# Designing a minibinder for Calothrix FtsH

An arginine in a loop stands out at this site, a positive charge beside a hydrophobic patch of leucines and isoleucines. The target is the ATP-dependent metalloprotease FtsH from Calothrix sp. PCC 6303, possibly just one domain of it, and the binder has 76 residues.

Target sequence: MQRLLTIIILLTLSGCIQKPVMPRETWEYGRFVQEVKNGKVEKVSLTSDRTTAIVKVKQDPDLKEVSLIQDPNLINILSQNEVDLSILPPSDR

Starting binder: SLDELSADQRQFLVEAGDKIAREIRAEQGPHAPISSKQFKAAFRQERREHPEYNISLNKGAEFFMERQVPIVAAQQ

Predicted structure:
Amino acid sequence: MQRLLTIIILLTLSGCIQKPVMPRETWEYGRFVQEVKNGKVEKVSLTSDRTTAIVKVKQDPDLKEVSLIQDPNLINILSQNEVDLSILPPSDR
Amino acid sequence: SLDELSADQRQFLVEAGDKIAREIRAEQGPHAPISSKQFKAAFRQERREHPEYNISLNKGAEFFMERQVPIVAAQQ
Repeated sequence: MQRLLTIIILLTLSGCIQKPVMPRETWEYGRFVQEVKNGKVEKVSLTSDRTTAIVKVKQDPDLKEVSLIQDPNLINILSQNEVDLSILPPSDR
Repeated sequence: SLDELSADQRQFLVEAGDKIAREIRAEQGPHAPISSKQFKAAFRQERREHPEYNISLNKGAEFFMERQVPIVAAQQ
């Protein structure tokens, strides 16, 4: 009885400690555009400094991060593929 | 492409976009982000009131978002 209770307490502490360190998956810009055109992307949020897109993929709980390049067609591509586009508030940066 | 818009269409999109932005910010706060989905929902009404301009929801949203995200300063 006591040994089982001790094991349970130890497991809960380990789980809490590990959570906040996971880095966000990154995509190269070319892959990002491909996934948008394939209808896999639900929402894109641009940072206010316009260097980064945060990407919500359909049926995937994990956000993706994309370092943007100069592409004058980006907003057109997102619009043509029914992606919900937002600009994050300046306080994000 | 946005290059195909006439001067009258551009003027309409500026006025409609400014009206929609004022309305959304009045309800959600002066710093509320406006997504392209929110814009399209409101822009449907503007299209019904002004059918003479013949502008698609997607093109209207593209124009609005381009005005909010100036073409990139990070060319360096």

Structures and outcomes are computed, not measured, with each mutation's effect inferred from how a structure prediction model rates the interface.

At the start, binder residues 35 to 37, leading into helix 2, meet the target strand at D84 and L85. Binder helix 3 lies across the target's I75, N76, I87 and R50. Mutations are always in the binder, and each design is compared with the baseline, the best design so far.

## Design 1: E66->K

E66, in helix 3, packs against the target's I75. With lysine, the design comes out behind in the prediction and is dropped. The I75 contact survives, so packing does not explain this, but a positive charge may be unwelcome near the target's R50.

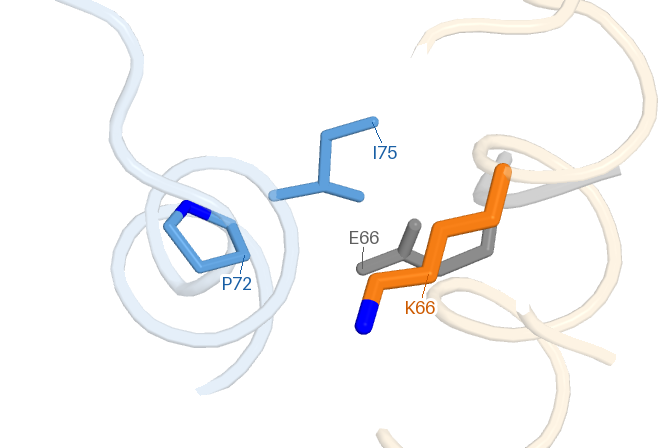
E66->K beside target P72 and I75, with the old side chain gray, the new one orange and target residues blue. The close-ups each come from a single predicted structure, whose polar contacts are dashed; the text goes by what most predictions agree on, which may be fewer bonds.

## Design 2: E62->S/Q68->D/A74->P

In helix 3, E62 packs on and hydrogen bonds to target N76, while Q68 and A74 only graze target I87 and Q70. Predicted binding is greatly reduced, and the baseline stays. The model finds no reliable placement for the binder. Proline may disrupt the helix, or serine may be too short, but the causes cannot be separated.

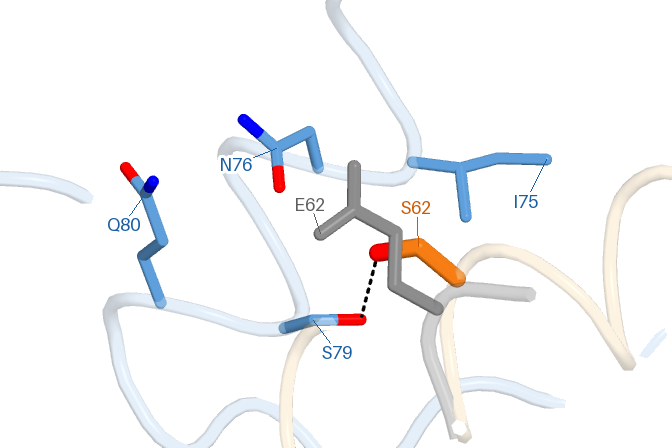
E62->S with target I75, N76, S79 and Q80.

## Design 3: E62->D/E66->H

These helix 3 glutamates contact target N76 and I75, respectively. The design is far inferior by the score and is set aside. H66 still touches I75, but D62 leaves N76 for target I75 and S79, and binder N58 loses its backbone hydrogen bond to S79. The shorter reach at 62 or the lost charge at 66 could be responsible.

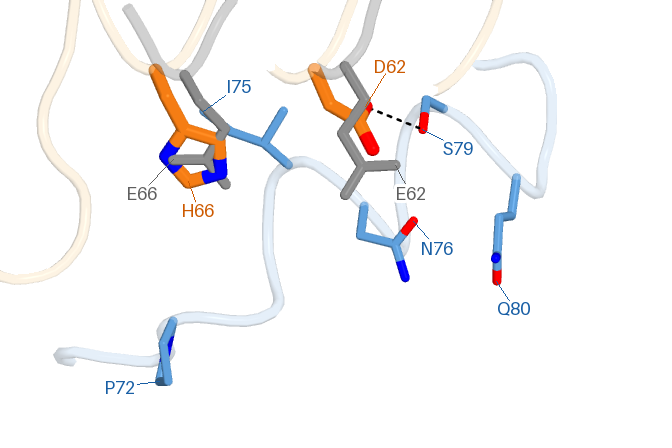
E62->D/E66->H among target P72, I75, N76, S79 and Q80.

## Design 4: S35->G/E66->V

S35, in the loop before helix 2, hydrogen bonds to target D84, and E66 rests on target I75. By the model, this design is much less likely to bind, so neither mutation is kept. Its position on the target is uncertain. Glycine may loosen the loop, while valine is uncharged and less suited to a helix.

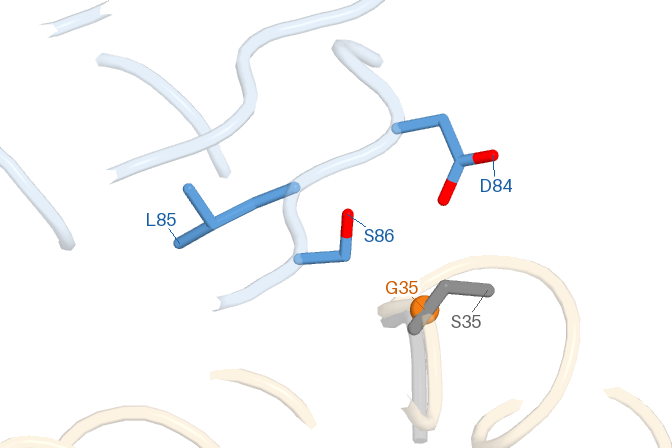
S35->G beside target D84, L85 and S86.

## Design 5: S35->P

The serine hydrogen bonded to target D84 now changes alone. Proline is predicted to boost binding and joins the baseline. It only brushes target D84, L85 and S86, but binder S36 gains a backbone hydrogen bond to D84, and binder V69 gains packing on target S48 and a backbone hydrogen bond to R50. A stiffer loop may help seat the binder.

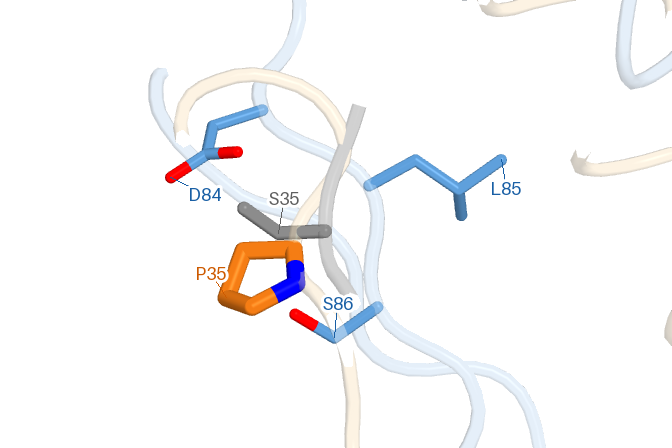
S35->P beside target D84, L85 and S86.

## Design 6: E66->G

In the current baseline, E66 forms a salt bridge with target R50 as well as packing on I75. Glycine comes out far behind in the prediction and is discarded. No dependable complex emerges. Glycine offers neither contact and may weaken the helix. Every replacement tried here removes the negative charge, which suggests that the charge matters.

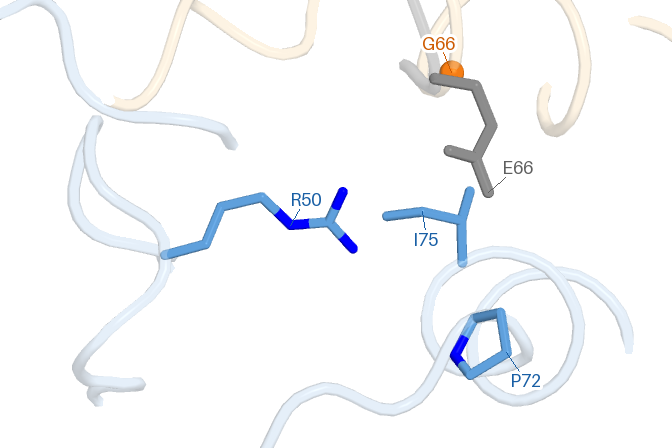
E66->G with target R50, P72 and I75.

## Design 7: K37->L/K40->R/N58->S

In helix 2, K37 packs on target D84 and hydrogen bonds to it through the backbone, while K40 forms a salt bridge with target E82. N58, in helix 3, hydrogen bonds to target S79 and E82. The combination is predicted to diminish binding sharply, leaving the baseline as it is. The model cannot settle on a pose. Less positive charge near the target's acids and a shorter side chain at 58 are both plausible causes.

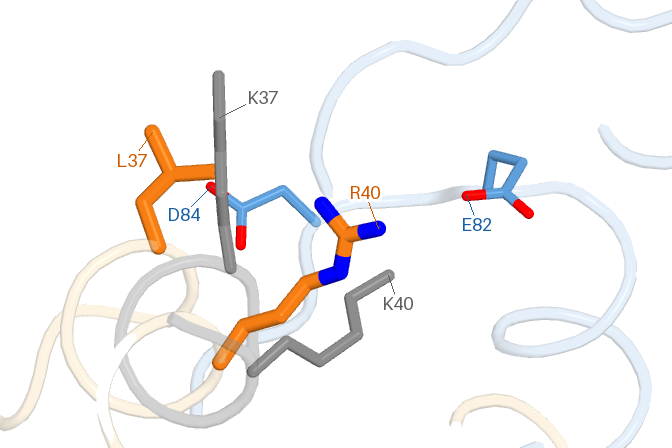
K37->L and K40->R overlaid on the baseline pose, with target D84 and E82.

## Design 8: P33->F/I71->D

P33, in a loop, has slight contact with target I87. I71, in helix 3, packs on target R50, Q70, D71 and P72. The design is inferior by the score and is not kept. The binder shifts, with F33 packing on target S86 and I87 and the new aspartate only skimming R50. Lost hydrophobic packing at 71 may outweigh the phenylalanine's gain, or the ring may itself displace the binder.

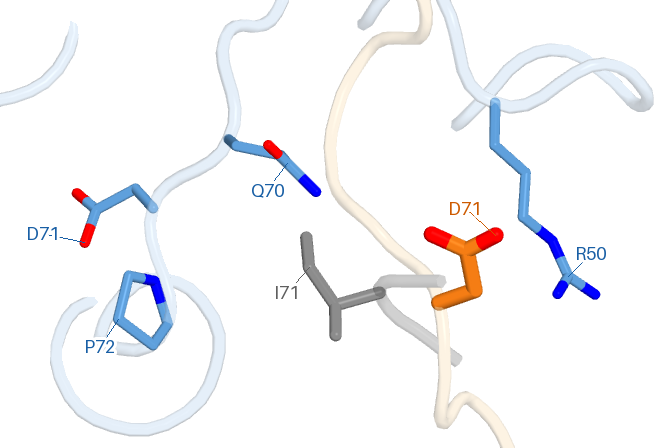
I71->D with target R50, Q70, D71 and P72.

## Design 9: H31->N/V69->A/P70->E

Loop residue H31 grazes target P89. In helix 3, V69 packs on target S48, R50 and I87, with a backbone hydrogen bond to R50, which P70 touches lightly. Predicted binding is greatly improved, and all three mutations enter the baseline.

Neither N31 nor E70 holds a steady contact, and A69 keeps only I87. Binder M65 and V72 gain packing on target S86 and I87, respectively. Removing a proline may let helix 3 form more regularly, though no single mutation can be credited.

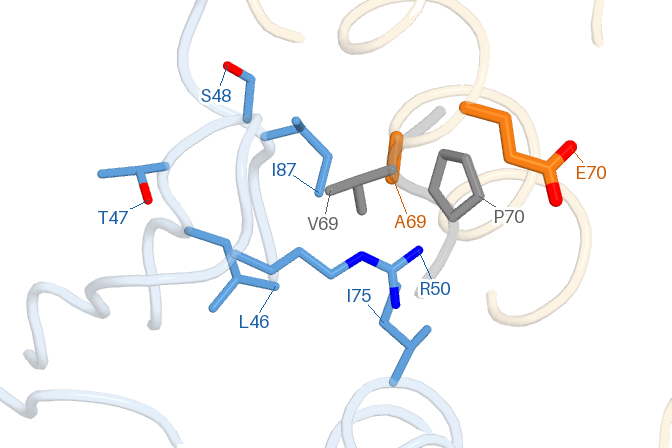
V69->A/P70->E with target L46, T47, S48, R50, I75 and I87.

## Design 10: M65->Q/Q68->V

M65 lies on the target strand at L85, S86 and I87, and its helix 3 neighbor Q68 just reaches I87. This design is far less likely to bind, by the model, and the baseline holds. No trustworthy pose is found. A polar amide probably suits this hydrophobic patch poorly, although the valine may contribute too.

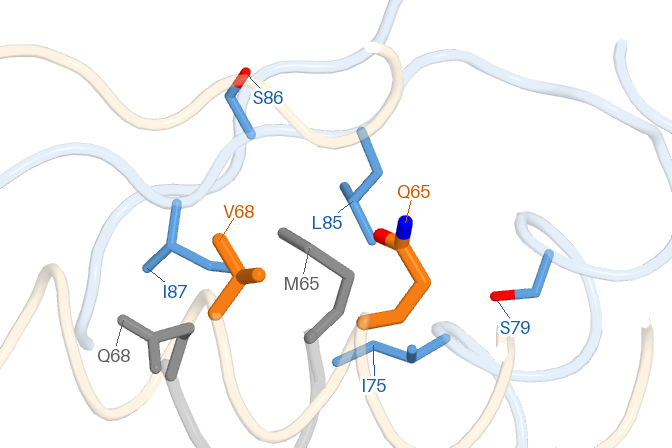
M65->Q/Q68->V overlaid on the baseline pose, with target I75, S79, L85, S86 and I87.

## Design 11: V72->I

V72, late in helix 3, packs on target S48, I87 and P90. Predicted binding is essentially unchanged, so valine stays. Isoleucine adds target P89, but binder M65 loses target S86 and binder Q76 loses its hydrogen bond to S48. These changes may cancel.

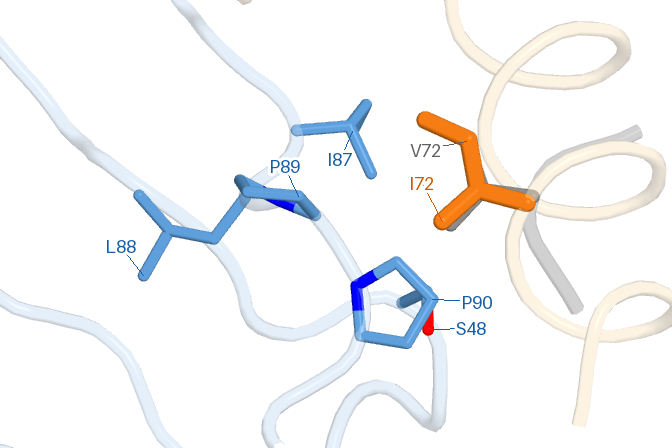
V72->I with target S48, I87, L88, P89 and P90.

## Design 12: V72->L

The same valine, against target S48, I87 and P90, becomes leucine. The two are about level in the prediction, and valine is retained. Leucine keeps I87 and P90 but not S48, suggesting that hydrophobic character matters more here than exact shape.

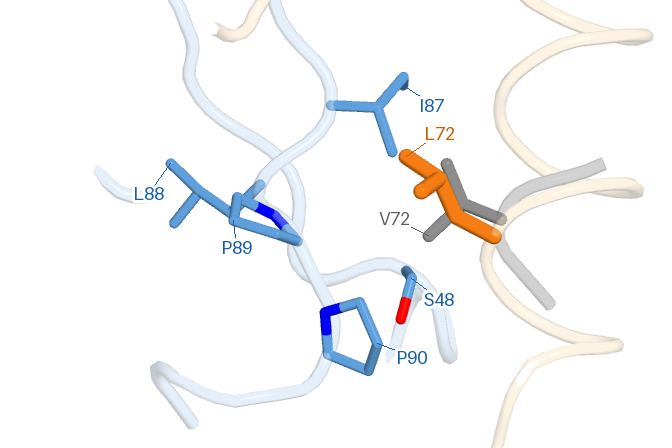
V72->L with target S48, I87, L88, P89 and P90.

## Design 13: E62->Y

E62 packs on and hydrogen bonds to target N76. Tyrosine is about equal by the score and is not adopted. It packs on target I75 and N76 without that hydrogen bond, and binder N58 loses its bond to target E82. A side chain large enough to cover N76 may suffice, which would also fit the serine and aspartate designs.

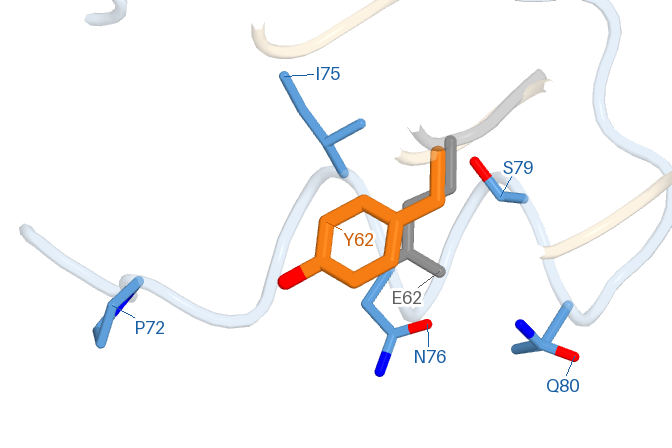
E62->Y among target P72, I75, N76, S79 and Q80.

## Design 14: S36->M

S36, in helix 2, hydrogen bonds to the backbone of target V83 and L85 and packs on L85. Its own backbone bonds to D84 and L85. Methionine is predicted to diminish binding greatly, so serine remains.

M36 keeps the backbone pairing with L85 and packs on L85 and I87, but the binder shifts, and its K37 and K40 lose target D84 and E82. A small hydroxyl probably fits the strand edge in a way that a long nonpolar chain cannot.

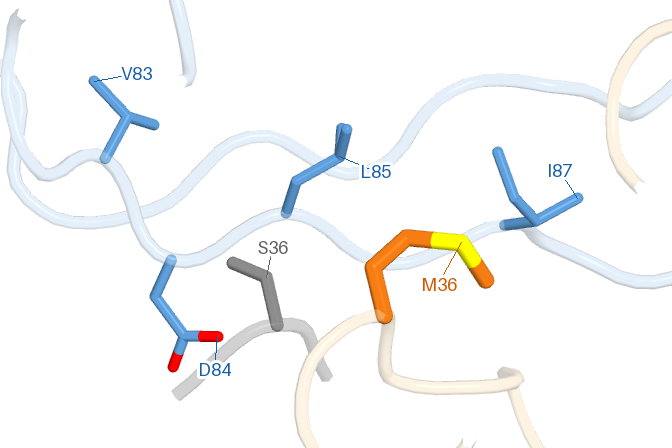
S36->M with target V83, D84, L85 and I87.

## Design 15: P35->S/A69->V

Both mutations restore starting residues. P35 lightly touches target D84, L85 and S86, and A69 packs only on target I87. The pair comes out ahead in the prediction and becomes the baseline.

S35 regains its hydrogen bond to D84, and V69 covers target S48, R50 and I87. Binder E70 now forms a salt bridge with R50, and A73 packs on S48. Valine may fill this patch better, and the earlier benefit of P35 may have depended on the surrounding sequence, but the two effects are not isolated.

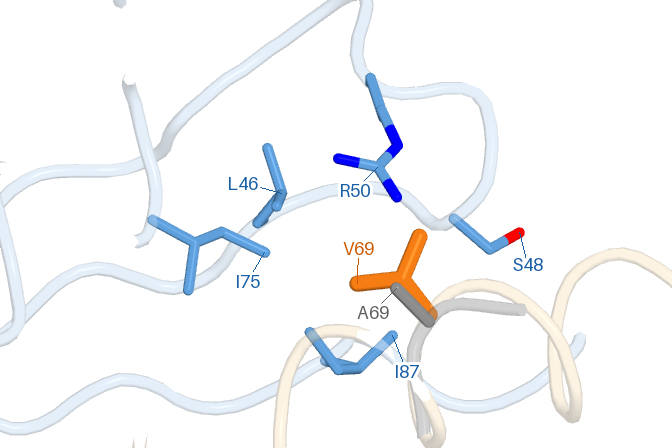
A69->V with target L46, S48, R50, I75 and I87.

## Design 16: Q76->N

The binder's last residue, Q76, hydrogen bonds to target S48. Asparagine leaves predicted binding about the same, and glutamine stays. It packs on target P90 instead, while binder V72 loses that contact. The terminal hydrogen bond appears dispensable.

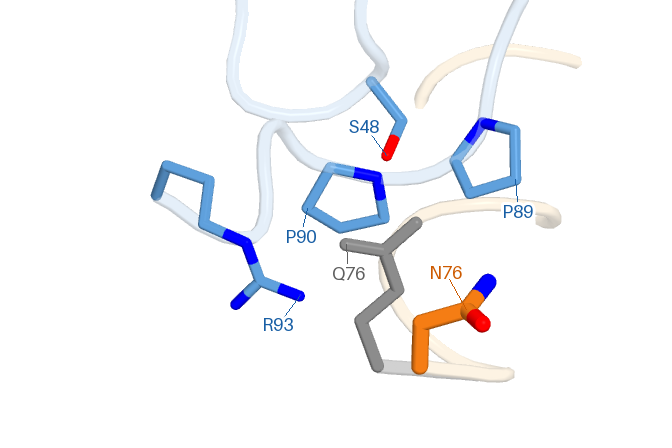
Q76->N with target S48, P89, P90 and R93.

## The final design

Design 15 is the best overall, with a confidently modelled interface and predicted binding far better than the start. It differs from the start only by H31->N/P70->E.

Final binder: SLDELSADQRQFLVEAGDKIAREIRAEQGPNAPISSKQFKAAFRQERREHPEYNISLNKGAEFFMERQVEIVAAQQ

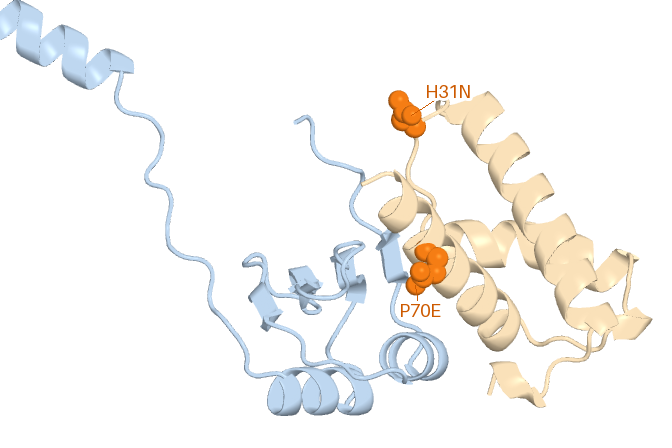
The whole final complex, with the target pale blue, the binder pale orange and side chains that differ from the start as orange spheres.

## What this target wants

Along the target strand from V83 to L85, the predictions favor a small hydrogen-bonding side chain, serine, at binder position 36. Serine or proline can serve at 35, depending on context. Binder K37, K40 and N58 meet target D84, E82 and S79, though they were only changed together.

On helix 3, the predictions favor hydrophobic residues against target I87 and its neighbors: methionine at 65, valine at 69, and valine, isoleucine or leucine at 72. Position 62 takes glutamate or tyrosine over target N76. Target R50 pairs with glutamates at 66 and 70, with the clearer evidence for 66.

The changes to avoid, by the model, are methionine at 36 and lysine or glycine at 66. Short side chains at 62, polar ones at 65 or 71, and an added proline in helix 3 are also suspect, though each appeared only alongside other mutations.